# Antibody Fv swaps against muconolactone Delta-isomerase

Target, muconolactone Delta-isomerase from Actinomycetota (residues unprefixed): MDFLVEFAVTLPPGMRLPERRALLARERTRGLELREAGILDRIWRLPGRNANVGVWTVPDTEALHEAVTSLPLWPYAEVSVTALAPHPLERDPAVE

Starting Fv (heavy chain H:, light chain L:, each numbered sequentially): VH: QVQLVQSGAEVKKPGASVKVSCKASGYLDTLLAIHWVRQAPGQGLEWMGRIVPRFDVKKYAPRLQDRVTMTRDTSTSTVYMELSSLRSEDTAVYYCARFSYGNHEYWGQGTTVTVSS VL: DVVMTQSPLSLPVTLGQPASISCKSSQSLLDELDNTYLNWFQQRPGQSPRRLIYWLSTRDSGVPDRFSGSGSGTDFTLKISRVEAEDVGVYYCMQNLQTPYTFGQGTRLEIK

Here is the predicted structure of the unmutated complex.
């Protein structure tokens, strides 16, 4: 199943720069691991916000929750999820 | 500390199948993919596919997808790669690997599969 | 499929001298977030491959700082600042931007 996931982050205002840098490095590492696993397909920055939107591919909603909450930034995030269905323009016409 | 331990060498005839195991000894993040890579004698590396053990989600290289099957057994922390309809050009060393970014990368020791008539 | 082309395929080097290996991809390895999905692997004789570099220029854990990766879009370079005897082996570039992941042909580094 495919999901459109918006991930909006608010970090604590008192977080020191080395701690923030280490946290963001861990976040980037986990994001790329999820992409290599085929769980996180595409991701975009949302201009003007500390937020991204991505297409996540997992078997079900429990799997989505497990994958999203594995992100180091999850405790600081507001997450919104929109389930996606296949669109006829993306399907092989010979199969329809 | 994780080690990936593969099953032993195999000799097969053309048309047979082979199933290679890769067992994690220690903690393994099952959201990470286990990759299979092979190397024919004197040749380079070829990516065969990956499996995500937690979700049993797989991606195969297109030129092998009709012959390769990857499975897992979560109770034994083991993944499997099965290659069917073997040909002489499938003679290779088969590796499993867990790639991790910022953490240690792990490779199995390799499994030699020889296909001969 | 993304084709990865290495040069040279054979690289004899004198101990203590620098070495440079080129890799070219048939398409850009840059994603929408400016990550470059180029990796370098080393395979010593009789051993499993070992990753040296990922994300173009990030050294993997335990990789000596004499190894460095650089490049742009489609042209990439692995440099060894001072070759040591233990560096003998075959070096592969690999892209993991899109499946199937693909390797270069390999560059065999040997001591003169």
């Amino acid at each position: 199943m495919d999901f459109l996931v918006e991930f909006a982050v608010t970090l604590p205002p008192g977080m020191r720069l080395p701690e923030r840098r280490a946290l963001l490095a861990r976040e980037r590492t986990r994001g790329l691991e999820l992409r290599e696993a085929g769980i996180l397909d595409r991701i975009w920055r949302l201009p003007g916000r500390n937020a991204n939107v991505g297409v996540w591919t997992v078997p079900d909603t429990e799997a989505l929750h497990e994958a999203v909450t594995s992100l180091p930034l999850w405790p600081y995030a507001e997450v919104s999820v929109t389930a996606l269905a296949p669109h006829p323009l993306e399907r092989d016409p010979a199969v329809e | 500390q994780v080690q990936l331990v593969q099953s032993g060498a195999e000799v097969k005839k053309p048309g047979a199948s082979v199933k290679v195991s890769c067992k994690a000894s220690g903690y393994l993040d099952t959201l990470l993919a286990i990759h299979w890579v092979r190397q024919a004698p004197g040749q380079g590396l070829e990516w065969m596919g990956r499996i995500v053990p937690r979700f049993d989600v797989k991606k195969y290289a297109p030129r092998l997808q009709d012959r390769v099957t990857m499975t897992r057994d979560t109770s034994t922390s083991t993944v499997y790669m099965e290659l069917s309809s073997l040909r002489s050009e499938d003679t290779a060393v088969y590796y499993c690997a867990r790639f991790s970014y910022g953490n240690h990368e792990y490779w199995g020791q390799g499994t030699t599969v020889t296909v001969s008539s | 499929d993304v084709v990865m082309t290495q040069s040279p395929l054979s690289l004899p080097v004198t101990l203590g001298q620098p070495a440079s290996i080129s890799c070219k991809s048939s398409q850009s390895l840059l994603d929408e977030l400016d990550n470059t999905y180029l990796n370098w692997f080393q395979q010593r004789p009789g051993q499993s491959p070992r990753r040296l570099i990922y994300w173009l220029s990030t050294r993997d854990s335990g990789v000596p700082d004499r190894f460095s990766g650089s490049g742009s879009g489609t042209d990439f370079t692995l440099k060894i600042s001072r070759v040591e005897a233990e560096d003998v082996g075959v070096y592969y570039c690999m892209q993991n931007l899109q499946t199937p992941y693909t390797f270069g042909q390999g560059t065999r580094l040997e001591i003169k």

Every structure and binding outcome here is a computed prediction, not a measurement.

## Trial 1: H:Y101->V

H:Y101 in CDR-H3 lies against T29, E33 and E36 on a target helix and hydrogen-bonds to E36. The predicted outcome for H:Y101->V is a loss of affinity. The variant cannot be placed reliably on the target. Valine has no hydroxyl and is probably too short to span these helical turns.

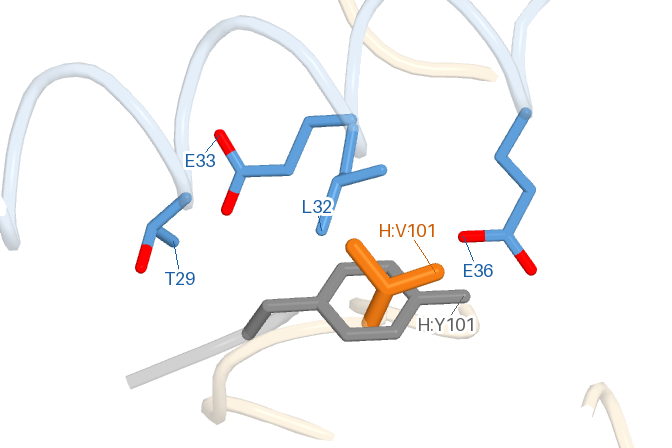
H:Y101->V near T29, L32, E33 and E36, with the old side chain gray, the new one orange and target residues blue. Only one of the repeated predictions is pictured each time, with dashes for its possible hydrogen bonds; some don't hold up in repeat predictions, and the text doesn't count them.

## Trial 2: H:R50->W

H:R50 in CDR-H2 touches E36 and A37 and hydrogen-bonds to the E36 backbone. Introduced into this binder, H:R50->W is a setback for predicted binding. The new contacts are uncertain, but a rigid indole may be unable to reach the backbone at the helix end as arginine does.

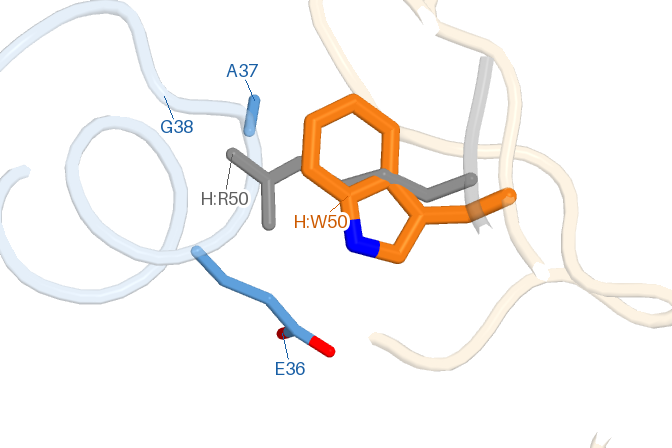
H:R50->W beside target residues E36, A37 and G38.

## Trial 3: H:G102->R

H:G102 in CDR-H3 only grazes T29. H:G102->R is expected to leave the complex about as strong as before. Arginine also just brushes T29, while L:Y101 loses its packing against E36. The long side chain apparently finds no useful partner, and the swap is not kept.

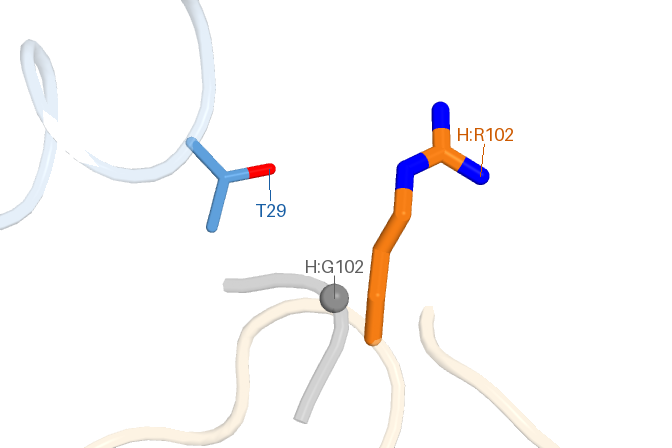
H:G102->R with target residue T29.

## Trial 4: H:F55->R

H:F55 in CDR-H2 rests on I39, P59 and A63. With H:F55->R, the binder is predicted to rank far below the running best. No dependable bound structure emerges. These target residues form a nonpolar patch, which probably suits an aromatic ring much better than a charged group.

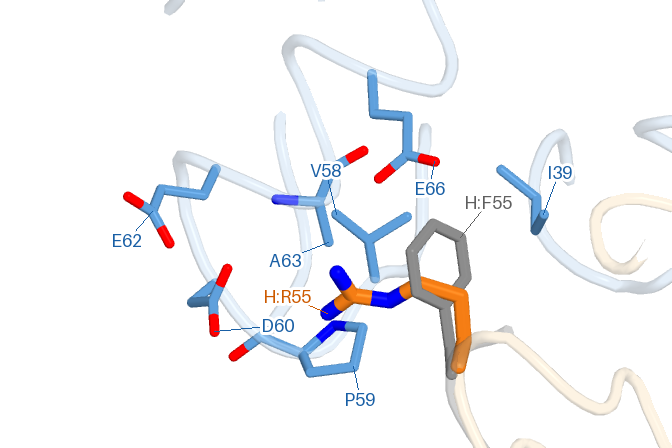
H:F55->R overlaid on the earlier design's pose, near I39, P59, A63 and E66.

## Trial 5: H:R50->G

This swap removes the side chain that meets E36 and A37. According to the prediction, H:R50->G makes the binder worse at holding the target. Its placement is unresolved. Since both glycine and tryptophan fall short, the loss of arginine's own contacts is a likelier cause than crowding alone.

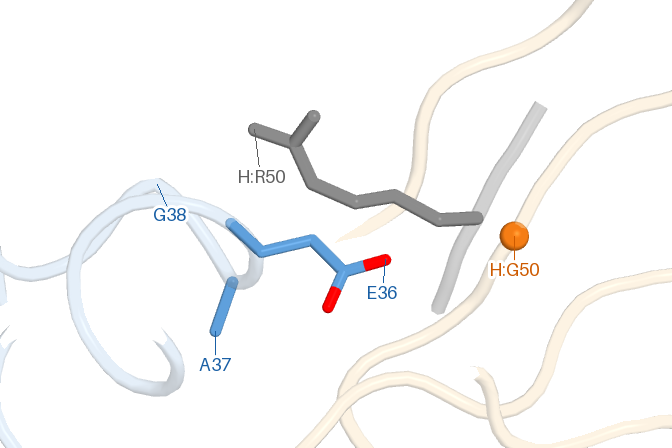
H:R50->G beside target residues E36, A37 and G38.

## Trial 6: H:Y101->L

Leucine replaces the tyrosine lying along T29, E33 and E36. The model indicates impaired binding for H:Y101->L and gives no trustworthy geometry. Neither aliphatic residue stands in for tyrosine, suggesting that the ring, its hydrogen bond to E36, or both matter.

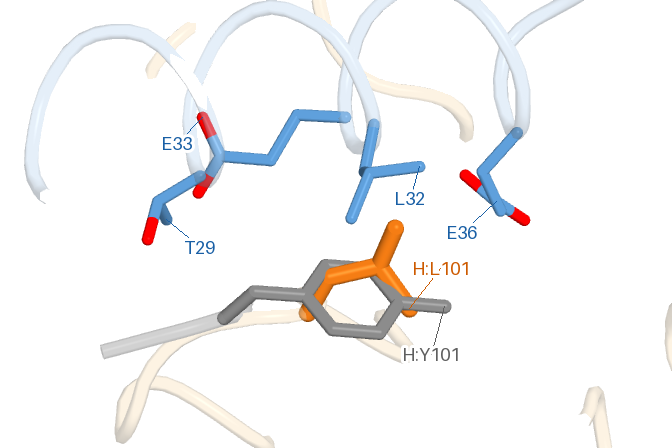
H:Y101->L near target residues T29, L32, E33 and E36.

## Trial 7: L:E32->Q

L:E32 in CDR-L1 forms a salt bridge with R42 on a target strand. The predicted outcome for L:E32->Q is a gain of affinity, and the variant replaces the starting design as the running best. Glutamine gives up the bridge and leans on W44. An exposed salt bridge often contributes little, and a neutral amide may be cheaper to shield from water.

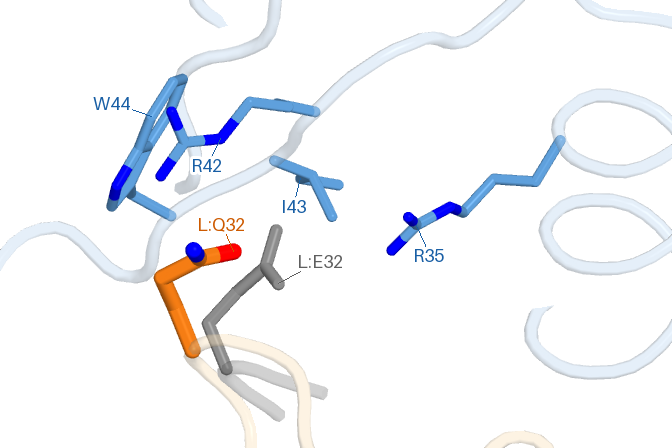
L:E32->Q with target residues R35, R42, I43 and W44.

## Trial 8: L:N96->Y

L:N96 in CDR-L3 makes only glancing contact with E36. In this binder, L:N96->Y is a large setback for computed binding. The bound arrangement is uncertain. E36 is already surrounded by binder side chains, so there may be no room for another ring.

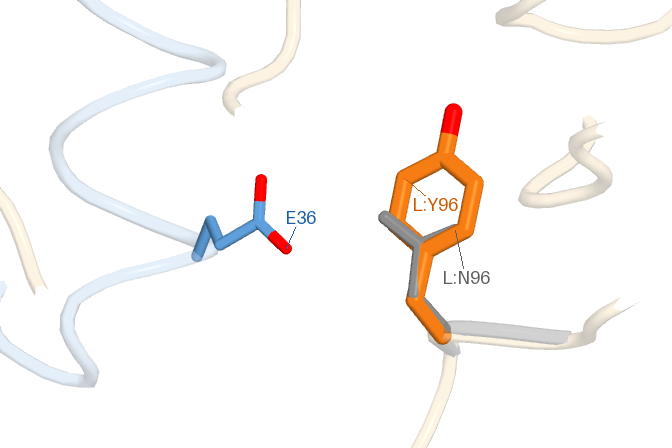
L:N96->Y overlaid on the earlier design's pose, near E36.

## Trial 9: L:Y101->F

L:Y101 in CDR-L3 sits against E36 and hydrogen-bonds to its backbone. L:Y101->F is expected to strengthen the complex, and it joins L:E32->Q in the running best. Phenylalanine keeps the packing without the hydrogen bond. Elsewhere, the H:Y101 backbone gains a hydrogen bond to E33, L:Q32 gains one to the I43 backbone, and L:D31 loses its salt bridge with R35. Removing the hydroxyl may let the loops settle more favorably.

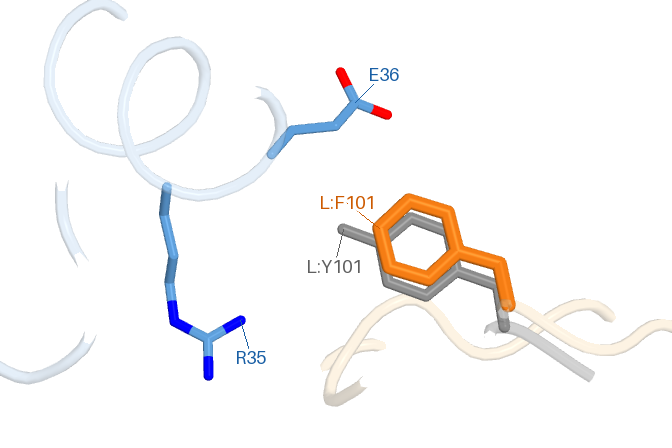
L:Y101->F beside target residues R35 and E36.

## Trial 10: L:D31->Y

L:D31 in CDR-L1 now has no lasting contact with the target. With L:D31->Y, the binder is predicted to rank alongside the running best, which stays unchanged. Tyrosine lies against R35 and hydrogen-bonds to the I43 backbone. H:F55 also reaches V58 and the H:Y101 backbone bonds to T29, but L:Y37 loses R35. The new ring may largely be taking over its neighbor's role.

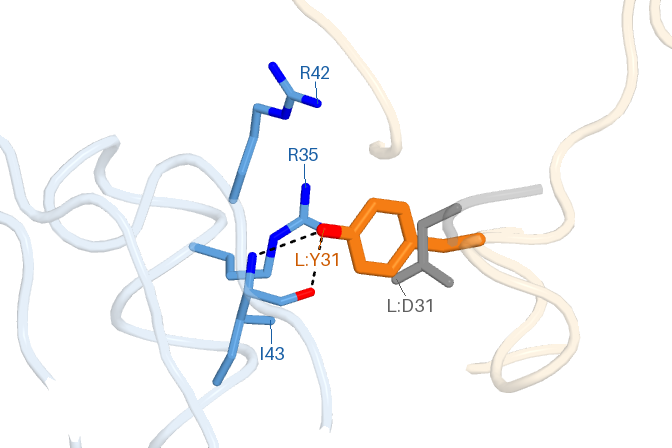
L:D31->Y with target residues R35, R42 and I43.

## Trial 11: H:F99->R

H:F99 in CDR-H3 presses against E36. According to the prediction, H:F99->R makes the binder no better or worse at holding the target, so it is not kept. Arginine retains the contact and adds a salt bridge to E36. The cost of stripping water from the charges may cancel their attraction.

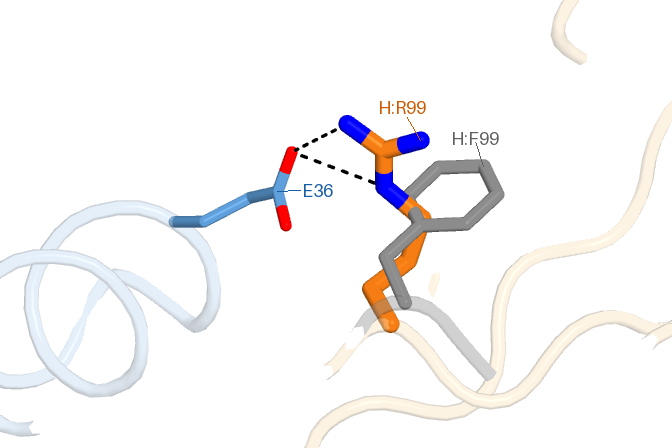
H:F99->R beside target residue E36.

## Trial 12: H:R50->Y

In the running best, H:R50 touches A37 and hydrogen-bonds to the backbones of E36 and A37. The model indicates severely impaired binding for H:R50->Y. Tyrosine preserves the interactions with A37 but loses the bond to E36. Arginine's positive, branched tip probably suits the carbonyls at this helix end in a way that tyrosine, tryptophan and glycine cannot.

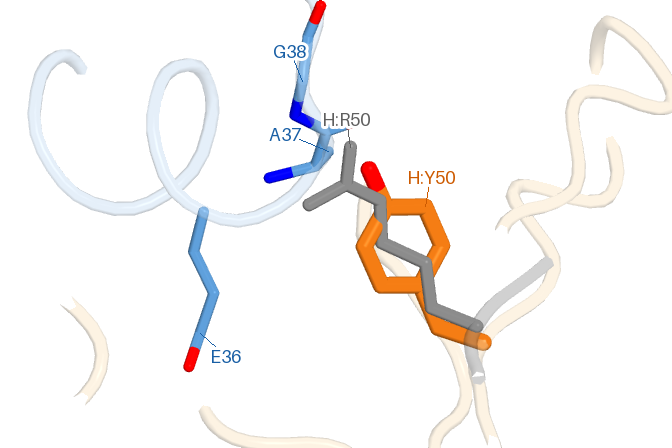
H:R50->Y beside target residues E36, A37 and G38.

## Trial 13: L:Y37->D

L:Y37 in CDR-L1 covers the target's L32 and R35. The predicted outcome for L:Y37->D is a loss of affinity. Both L:D37 and L:D31 form salt bridges with R35, and L:L33 gains contact with I43. However, the target's L32 loses both the replaced ring and framework residue L:Y54. The charge pairs apparently cannot repay that lost nonpolar cover.

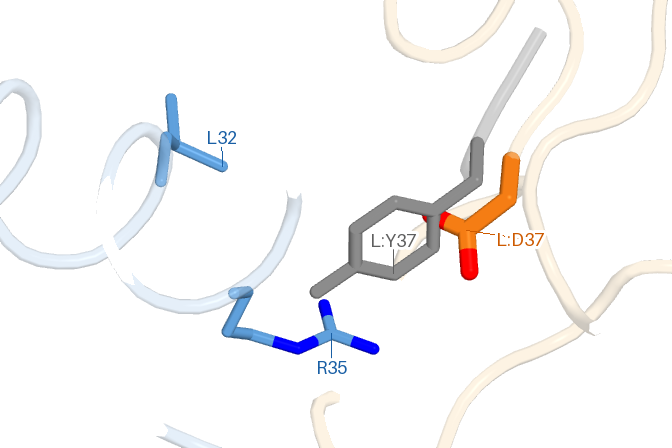
L:Y37->D with target residues L32 and R35.

## Trial 14: H:V57->M

H:V57 in CDR-H2 touches P59. Introduced here, H:V57->M is an improvement for predicted binding and is carried into the running best. Methionine reaches I39 as well as P59, and H:F55 gains contact with V58. The longer, flexible side chain likely fills out the nonpolar patch.

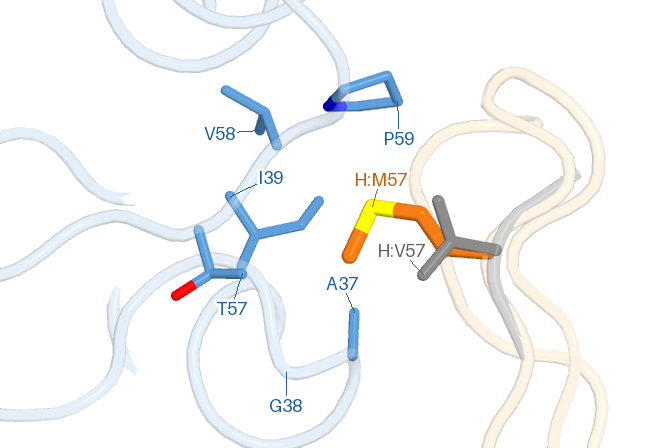
H:V57->M near target residues I39, V58 and P59.

## Trial 15: H:V52->K

H:V52 in CDR-H2 sits against A37. H:V52->K is expected to weaken the complex greatly. The variant has no well-defined position on the target. Lysine is probably too long and too polar for this close contact with a methyl group.

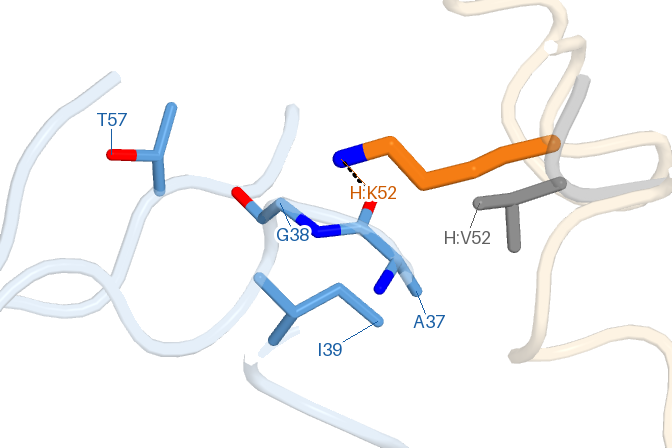
H:V52->K near target residues A37, G38, I39 and T57.

## Trial 16: H:G102->S

Serine replaces the CDR-H3 glycine that skims T29. With H:G102->S, the binder is predicted to rank level with the running best, so glycine stays. Serine hydrogen-bonds to E33 through both backbone and side chain, but these bonds may merely replace ones made with water.

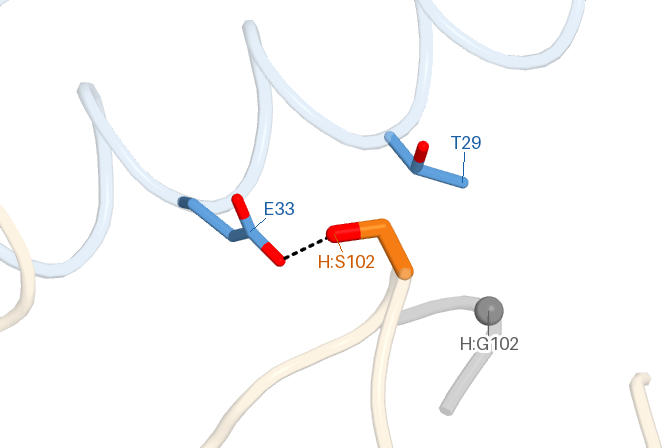
H:G102->S with target residues T29 and E33.

## Trial 17: L:D34->E

L:D34 in CDR-L1 makes no persistent target contact. According to the prediction, L:D34->E leaves the binder's hold about the same, and it is not kept. Glutamate does not engage the target either, which probably explains the result.

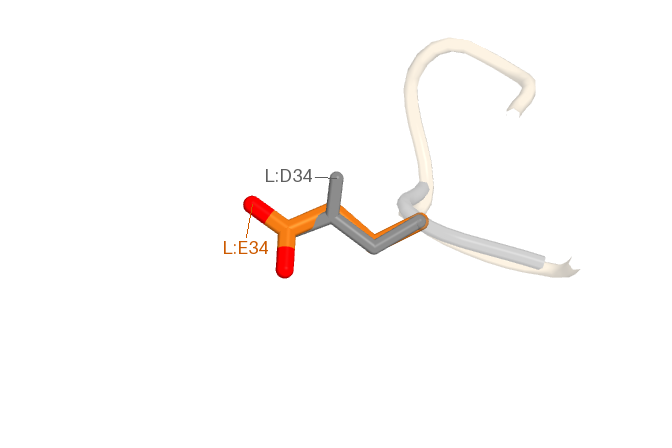
L:D34->E, with no target residue close enough to draw.

## Final design: L:E32->Q/L:Y101->F/H:V57->M

The overall best combines these swaps and is predicted to bind far better than the starting Fv, with a confidently modelled interface.

Final sequence: VH: QVQLVQSGAEVKKPGASVKVSCKASGYLDTLLAIHWVRQAPGQGLEWMGRIVPRFDMKKYAPRLQDRVTMTRDTSTSTVYMELSSLRSEDTAVYYCARFSYGNHEYWGQGTTVTVSS VL: DVVMTQSPLSLPVTLGQPASISCKSSQSLLDQLDNTYLNWFQQRPGQSPRRLIYWLSTRDSGVPDRFSGSGSGTDFTLKISRVEAEDVGVYYCMQNLQTPFTFGQGTRLEIK

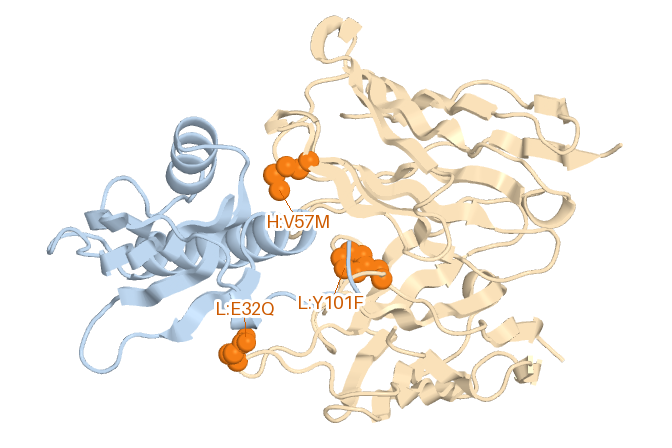
The final complex, with the target pale blue, the binder pale orange and the changed side chains as orange spheres.

## What this target wants from a binder

The predictions favor aromatic cover along the target helix from R28 to A37. H:Y101 spans T29 to E36, while L:Y37, L:Y54 and L:W55 surround the target's L32. Against E36, L:F101 is preferred to tyrosine. At the helix end, they favor H:R50 for backbone hydrogen bonds and the small, nonpolar H:V52 against A37. The patch around I39 and P59 suits the hydrophobic H:F55 and H:M57, and near R42 and W44 the neutral L:Q32 does better than glutamate.

The predictions argue against replacing H:R50, making H:Y101 aliphatic, putting a bulky ring at L:N96, adding positive charge at H:V52 or H:F55, or trading L:Y37 for an acid. An extra salt bridge or hydrogen bond does not by itself raise predicted affinity.